# Mutating a minibinder against excisionase

The target is an excisionase from Pseudomonadota, possibly a single domain of the protein.

Target sequence: MHTTTETTAPNRAPLPPVKRLATIEQVPAMYPFTAAALRDLKFRAHDRTNSRGETIKGNGTGPAGVWIQIGRKVLVDLDAFEAWIDSHRGQ

The site combines an extended loop near the target's N-terminus with neighbouring strands. The binder is a 63-residue miniprotein with three helices.

Starting binder sequence: MDERIYSLAKQFVEIFHGDKDLTEEEFEKNARILAKKMGFSPEQTREMVKIVKEIRKELKENQ

Backbone model:
Amino acid sequence: MHTTTETTAPNRAPLPPVKRLATIEQVPAMYPFTAAALRDLKFRAHDRTNSRGETIKGNGTGPAGVWIQIGRKVLVDLDAFEAWIDSHRGQ
Amino acid sequence: MDERIYSLAKQFVEIFHGDKDLTEEEFEKNARILAKKMGFSPEQTREMVKIVKEIRKELKENQ
């Protein structure tokens, strides 16, 4: 055997698990949240600072990765949302 | 065709097909953005967009 030149392209990278996605308008059929409540959760998703330099604490949905912005539309990562709910237990 | 790519493409079409404010170019751009955010490689993103276009075409033909 003079050369070992058998070159096979590597397999494609493994696909990530398929995430479950919904719009804010679809979530109320699945979970006990209104569309208005979901919009408020998104609005308060991250810590922010007021004009006096004081930190207003967010609800953690932003760092949890719940919100996916695609153009003008916001999708909910339902797996991340369920994890956020479990960690807060409604408290 | 990987079933996971098809599943994401189907979800995308179900969400965005009815948005009449989107041009075809914006619709396809949104599909690429979603695939990239889901961790797809450039090749997987291209495959996903192809499937999205096929599903959308079938929906229009069933009107």

On the target, the loop presents Leu15, Pro16 and Val18, and the strands present Leu21, Ile70 and Leu75. Around these nonpolar side chains lie backbone groups available for hydrogen bonding.

Every structure and every effect on binding described here is computed, not measured. Each round applies its mutations together to the best design so far.

## Round 1: F16Y + L34F + E43S

F16Y + L34F + E43S is predicted to impair binding and is dropped. Binder Tyr16 adds a hydrogen bond to the backbone of target Ile70, and the larger Phe34 reaches target Leu75; position 43 stays off the interface. However, binder Gln11 and Lys37 lose their hydrogen bonds to the target backbone, suggesting that the added bulk shifts the fit.

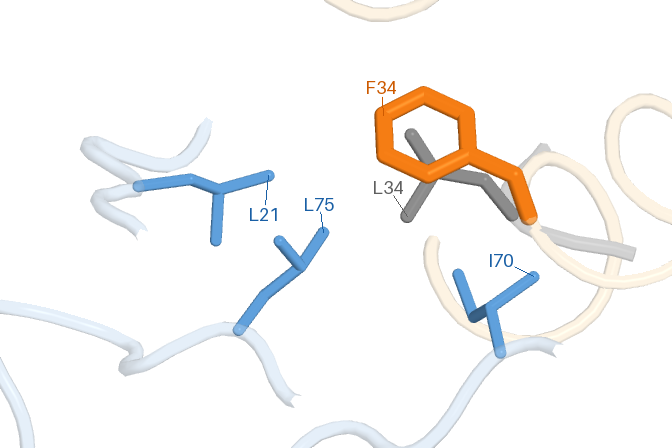
L34F beside target Leu21, Ile70 and Leu75, with the old side chain gray, the new one orange and target residues blue. Throughout, dashed lines are the polar contacts of just the one model drawn; some don't hold up in repeat predictions, and the text doesn't count them.

## Round 2: I5E + Q11M + I15W

With I5E + Q11M + I15W, predicted affinity falls sharply, and the starting design stays. The variant cannot be placed reliably. Originally, binder Ile5 touches target Leu15, binder Gln11 hydrogen-bonds to the backbone of target Lys19 and Leu21, and binder Ile15 sits against target Thr23, Lys73 and Leu75. Methionine cannot reproduce those hydrogen bonds, which is one plausible cause.

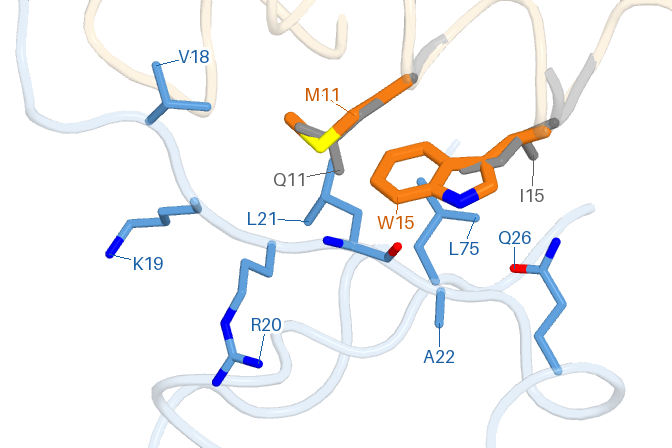
I15W and Q11M overlaid on the earlier pose, near target Lys19, Leu21 and Leu75.

## Round 3: R4E + E14D + M38A

R4E + E14D + M38A ranks higher and becomes the best design so far. Binder Glu4 still contacts target Leu15 and Val18, though arginine's hydrogen bond to the target backbone is gone. Binder Ala38 keeps methionine's contact with target Lys19, and position 14 has no lasting partner. The contacts offer no clear explanation, but a more negative binder may suit this lysine- and arginine-rich site.

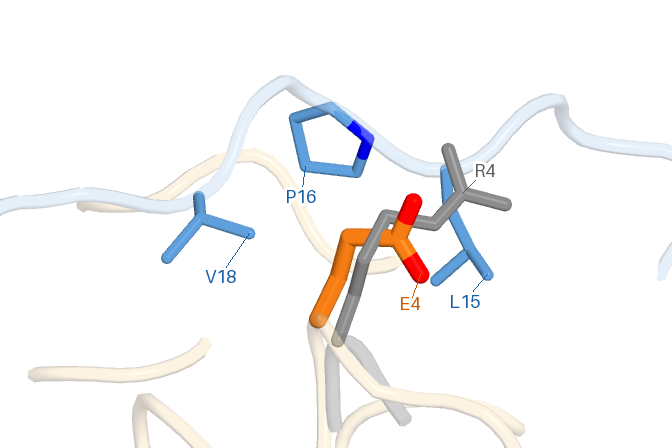
R4E beside target Leu15, Pro16 and Val18.

## Round 4: D2S + A38L + F40Y

D2S + A38L + F40Y gives a poorer predicted binder and is set aside. Binder Ser2 only grazes target Leu15, which aspartate contacted, and binder Asp21 loses a salt bridge to target Arg72. The binder's Leu38 and Tyr40 keep the existing contacts with target Lys19 and Pro16, respectively, so their extra size brings no new partner.

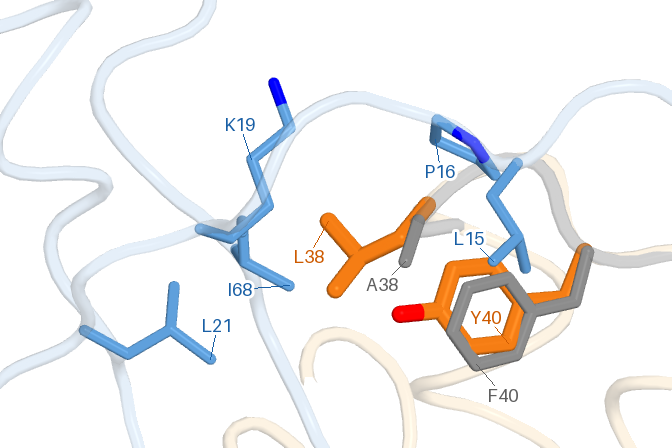
A38L and F40Y near target Leu15, Pro16 and Lys19.

## Round 5: I33Q + Q44N

I33Q + Q44N is predicted to improve binding, and both mutations carry forward. In helix 2, binder Gln33 retains isoleucine's contact with target Ile70 while its amide hydrogen-bonds to the backbone of target Gln69 and Gly71. That gain may outweigh the losses: binder Lys37 leaves target Ile70, and the shorter Asn44, still against target Leu15, gives up a hydrogen bond to target Ala13.

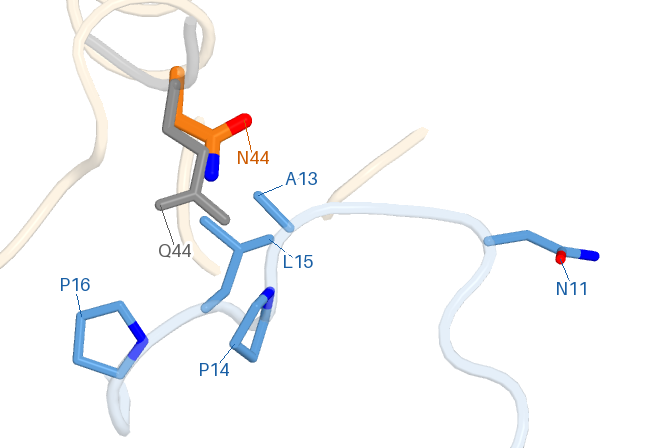
Q44N beside target Ala13, Pro14 and Leu15.

## Round 6: Q11W + I15Y + S41W

Predicted binding is far weaker with Q11W + I15Y + S41W, which is discarded. No dependable arrangement of the complex emerges. Binder Ser41 only brushed target Ala13, so the likelier problem lies in helix 1, where large rings replace the binder's backbone-bonding Gln11 and closely seated Ile15.

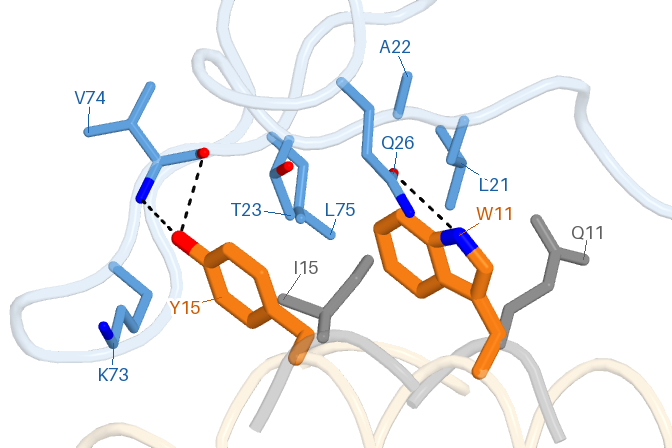
I15Y and Q11W near target Leu21, Thr23, Lys73 and Leu75.

## Round 7: L8F + D21T + A38P

L8F + D21T + A38P ranks much lower and is not kept. Binder Phe8 reaches target Val18, Lys19 and Leu21, where leucine made only slight contact. Meanwhile, binder Thr21 loses touch with target Arg72, binder Asp2 leaves target Leu15, and binder Lys37 loses its hydrogen bond to target Gln69. The new proline still meets target Lys19 but may distort helix 2.

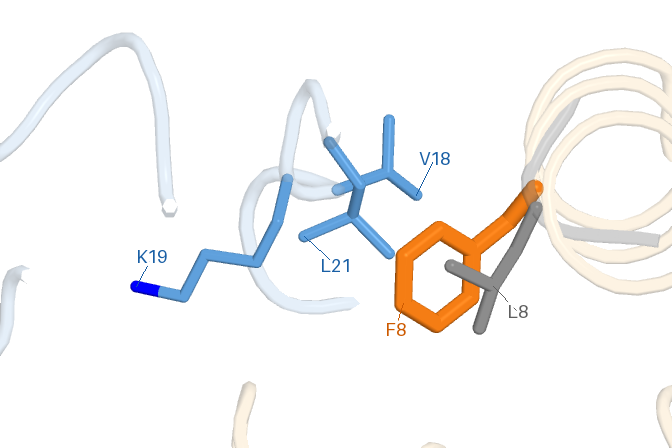
L8F beside target Val18, Lys19 and Leu21.

## Round 8: S41T + N44Q

S41T + N44Q leaves predicted affinity about the same, so the round 5 design stands. Binder Thr41 skims target Asn11 and Ala13, and binder Gln44 restores the hydrogen bond to the latter's backbone. That bond seems to matter little, which points to I33Q as the useful mutation in round 5.

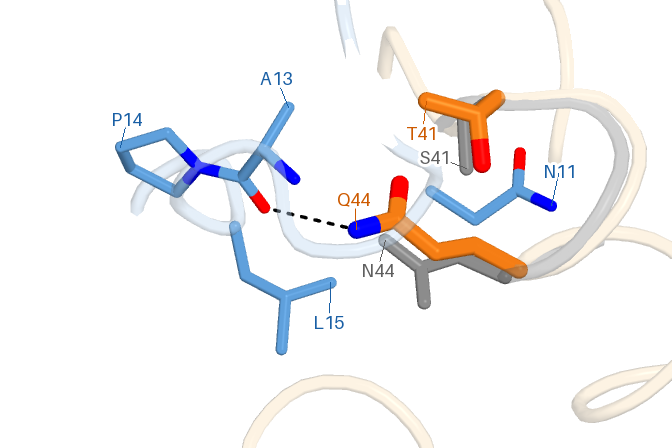
N44Q and S41T near target Asn11, Ala13 and Leu15.

## Round 9: Q11Y + Q33R + F40Q

Q11Y + Q33R + F40Q is predicted to impair binding severely and is dropped. The variant's position on the target is uncertain. It gives up the binder's Gln11 and Gln33, both bonded to target backbone, along with the ring covering target Leu15 and Pro16. Any of these losses could contribute.

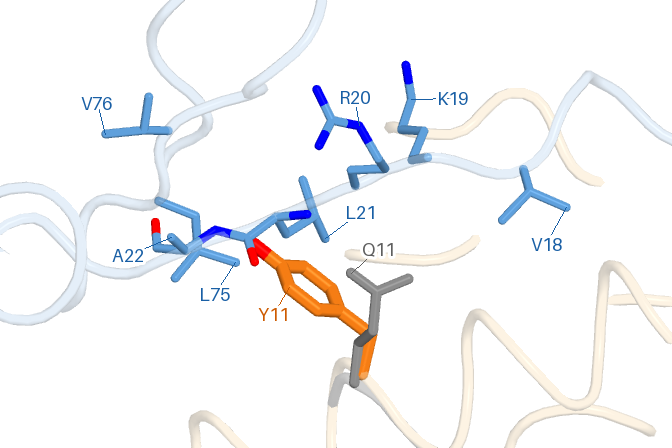
Q11Y overlaid on the earlier pose, near target Lys19, Arg20 and Leu21.

## Round 10: Q11V + I15S + N30Y

Q11V + I15S + N30Y makes a much poorer predicted binder and is rejected. Its contacts cannot be assigned with confidence. Valine lacks glutamine's hydrogen-bonding amide, serine offers target Leu75 little nonpolar surface, and tyrosine needs more room than the asparagine that lay against target Ile70.

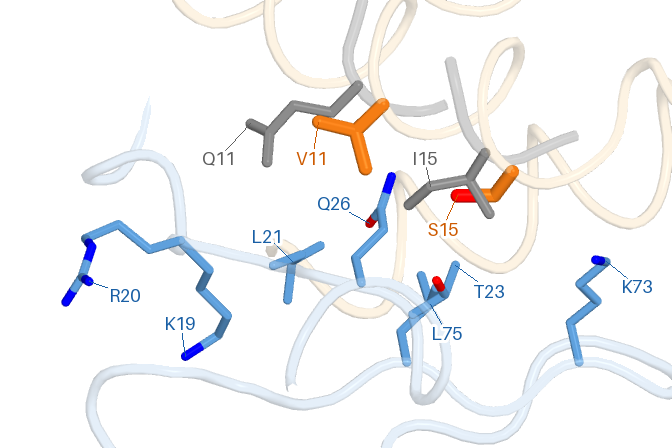
I15S and Q11V near target Lys19, Leu21, Thr23 and Leu75.

## Round 11: D2Y + L8W + D19E

Predicted affinity falls with D2Y + L8W + D19E, and none is retained. Binder Trp8 reaches target Pro17, Val18 and Lys19, and binder Glu19 gains a salt bridge to target Lys73. Yet binder positions 2, 4, 34 and 38 lose contact with target Leu15, Val18, Leu21 and Lys19, respectively. The bulky tryptophan may prop the surfaces apart.

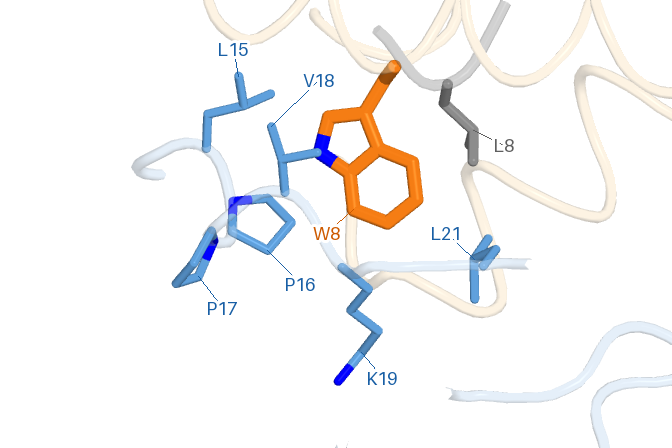
L8W beside target Pro17, Val18 and Lys19.

## Round 12: I5V + L8I + F40M

I5V + L8I + F40M ranks far below the best design so far and is discarded. Binder Ile8 gains contact with target Lys19, but the binder's Val5 and Met40 no longer hold the target loop, and its Glu4 and Asn44 also leave target Leu15. Even conservative nonpolar swaps appear able to undo the fit around this leucine.

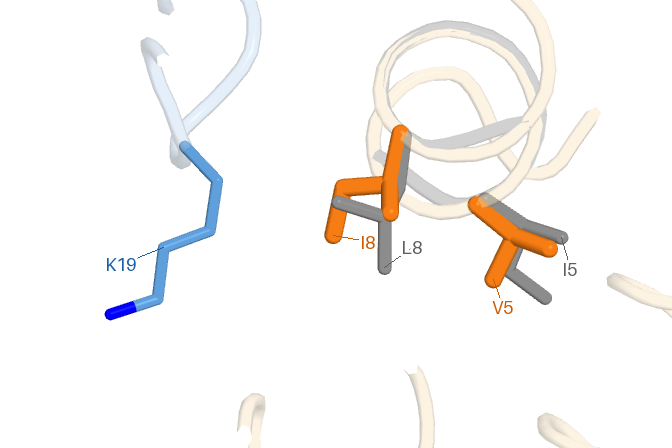
L8I and I5V with target Lys19, the old binder overlaid on the new pose.

## Round 13: E4F + I5F + L22Q

With E4F + I5F + L22Q, predicted binding is much weaker, and the variant is dropped. Binder Phe4 spreads along the target from Leu15 to Val18, but binder Phe5 scarcely meets target Leu15, and the binder's Asp2 and Asn44 lose it altogether. Binder Gln22 loses a faint contact with target Arg72. Again, a disturbed fit around the loop leucine is a plausible cause.

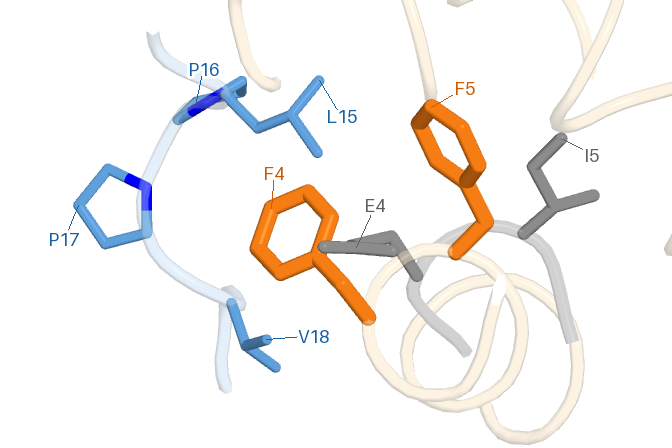
E4F and I5F near target Leu15, Pro16, Pro17 and Val18.

## Round 14: S7E + N30I + K37V

S7E + N30I + K37V lowers predicted affinity steeply and is not adopted. No reliable model of the complex is available to explain why. Beforehand, binder Ser7 lightly touches target Val18, binder Asn30 rests against target Ile70, and binder Lys37 hydrogen-bonds to the backbone of target Gln69.

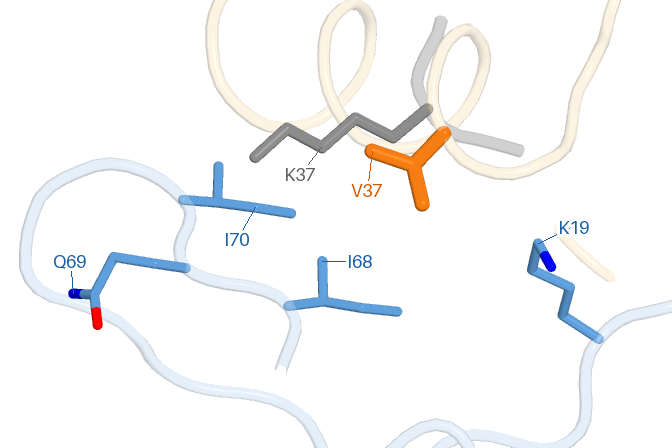
K37V near target Lys19, Ile68, Gln69 and Ile70.

## Round 15: K37V + K53F

K37V + K53F ranks about level with the best design so far, which stays. Binder Val37 trades the hydrogen bond to target Gln69 for nonpolar contact with target Ile68, while position 53 remains off the interface. Since valine is tolerated here, the fall in round 14 probably involves S7E, N30I or both.

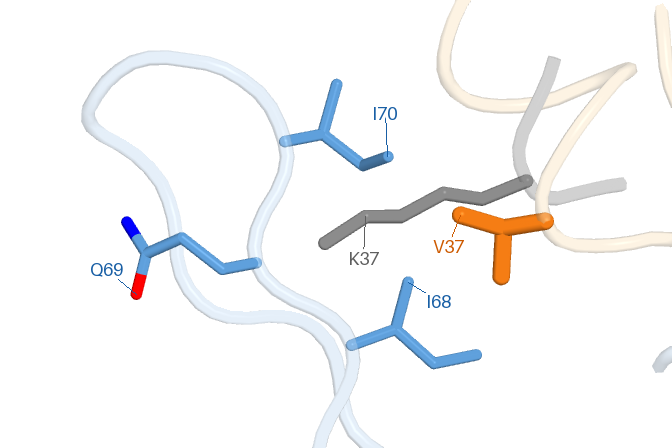
K37V beside target Ile68, Gln69 and Ile70.

## Round 16: I15Q + D21W + A38T

I15Q + D21W + A38T is predicted to impair binding greatly and is set aside. Binder Gln15 hydrogen-bonds with target Gln26 and Lys73 and still meets target Leu75, but loses isoleucine's packing against target Thr23 and Lys73. Binder Trp21 finds no lasting partner, and binder Thr38 stays against target Lys19. Polar bonds may be a poor substitute for nonpolar fit at position 15.

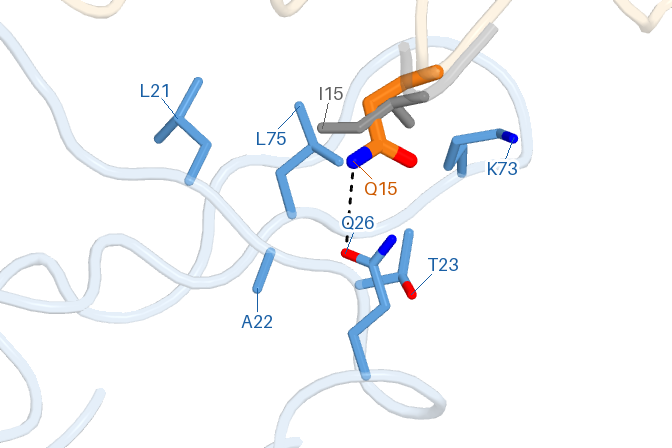
I15Q among target Thr23, Gln26, Lys73 and Leu75.

## Round 17: E4K + Q11N + Q33R

E4K + Q11N + Q33R yields a far poorer predicted binder and is rejected. Binder Asn11 bonds to the backbone of target Leu21 but no longer to that of target Lys19, probably because it is shorter. The binder's Arg33 and Lys37 touch target Ile70, but their positions lose their hydrogen bonds to target backbone. Binder Lys4 keeps glutamate's contacts while bringing positive charge to a basic site.

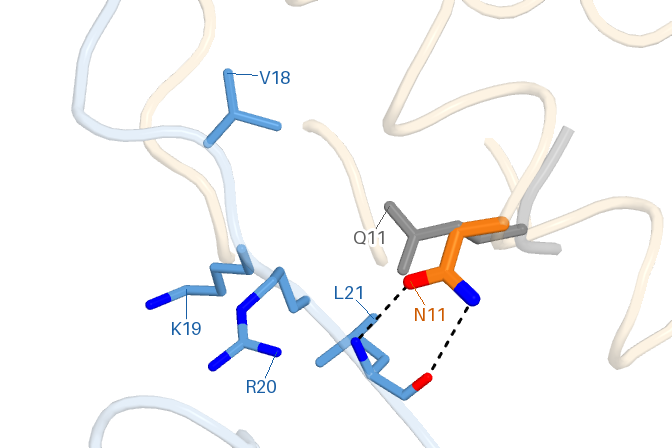
Q11N beside target Val18, Lys19, Arg20 and Leu21.

## Round 18: K50R + I51V + K60D

Predicted affinity rises with K50R + I51V + K60D, making this the best design so far. None of these helix 3 positions holds a contact with the target before or after, although binder Asn44 gains a hydrogen bond to the backbone of target Ala13. The effect is presumably indirect, perhaps through helix packing or overall charge.

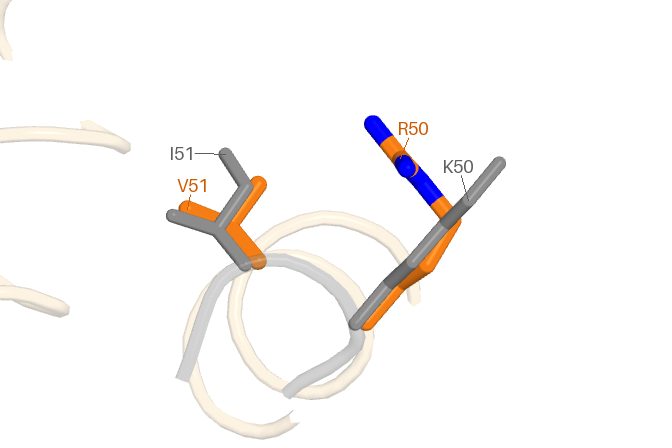
K50R and I51V, with no target residue near enough to show.

## Round 19: D2P + N44Q

D2P + N44Q leaves predicted binding essentially unchanged and is not carried forward. Binder Pro2 keeps contact with target Leu15 but lacks aspartate's salt bridge to target Arg12, suggesting that the bridge is dispensable. Binder Gln44 engages target Ala13 and Leu15 just as asparagine does.

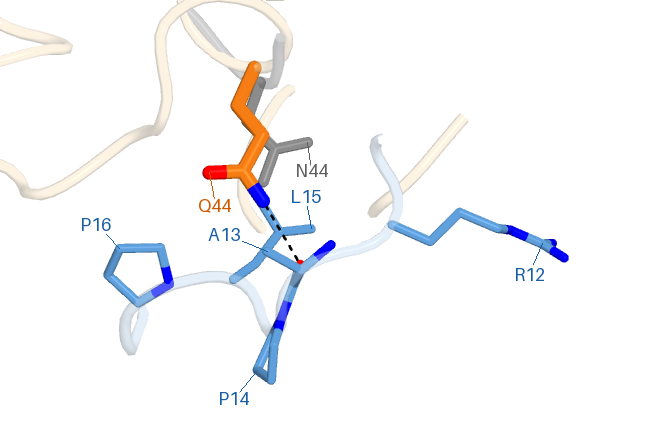
N44Q near target Arg12, Ala13 and Leu15.

## Final design: R4E + E14D + I33Q + M38A + Q44N + K50R + I51V + K60D

The best design overall combines the mutations of rounds 3, 5 and 18. It ranks far higher than the starting design, and its interface is predicted with confidence.

Final binder sequence: MDEEIYSLAKQFVDIFHGDKDLTEEEFEKNARQLAKKAGFSPENTREMVRVVKEIRKELDENQ

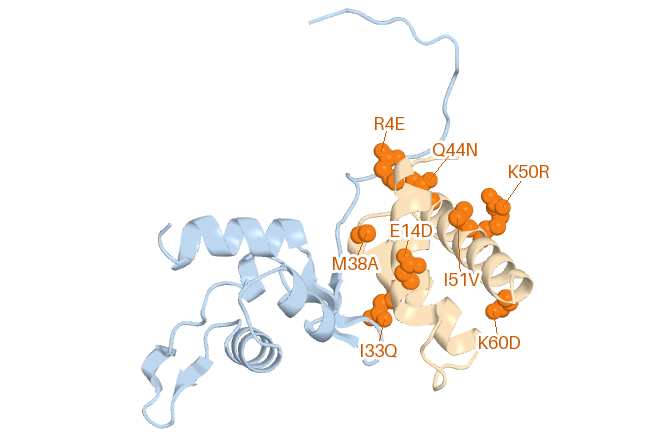
The final complex, with the target pale blue, the binder pale orange and side chains that differ from the start as orange spheres.

## What this target wants from a binder

The predictions favor glutamine at binder positions 11 and 33, bonding to the target backbone at Lys19 and Leu21 and at Gln69 and Gly71. They also favor closely fitted nonpolar side chains: binder Ile15, Phe16 and Leu34 against the target strands, and binder Ile5 and Phe40 around target Leu15. A small Ala38 and a more negative binder, including Glu4, accompany stronger predicted binding. Binder position 37 appears to accept lysine or valine, and position 44 asparagine or glutamine.

Because mutations come in groups, these preferences are inferences. The predictions argue against replacing binder Gln11 or Ile15, putting large rings at binder position 8, or gaining new contacts at the expense of the fit around target Leu15.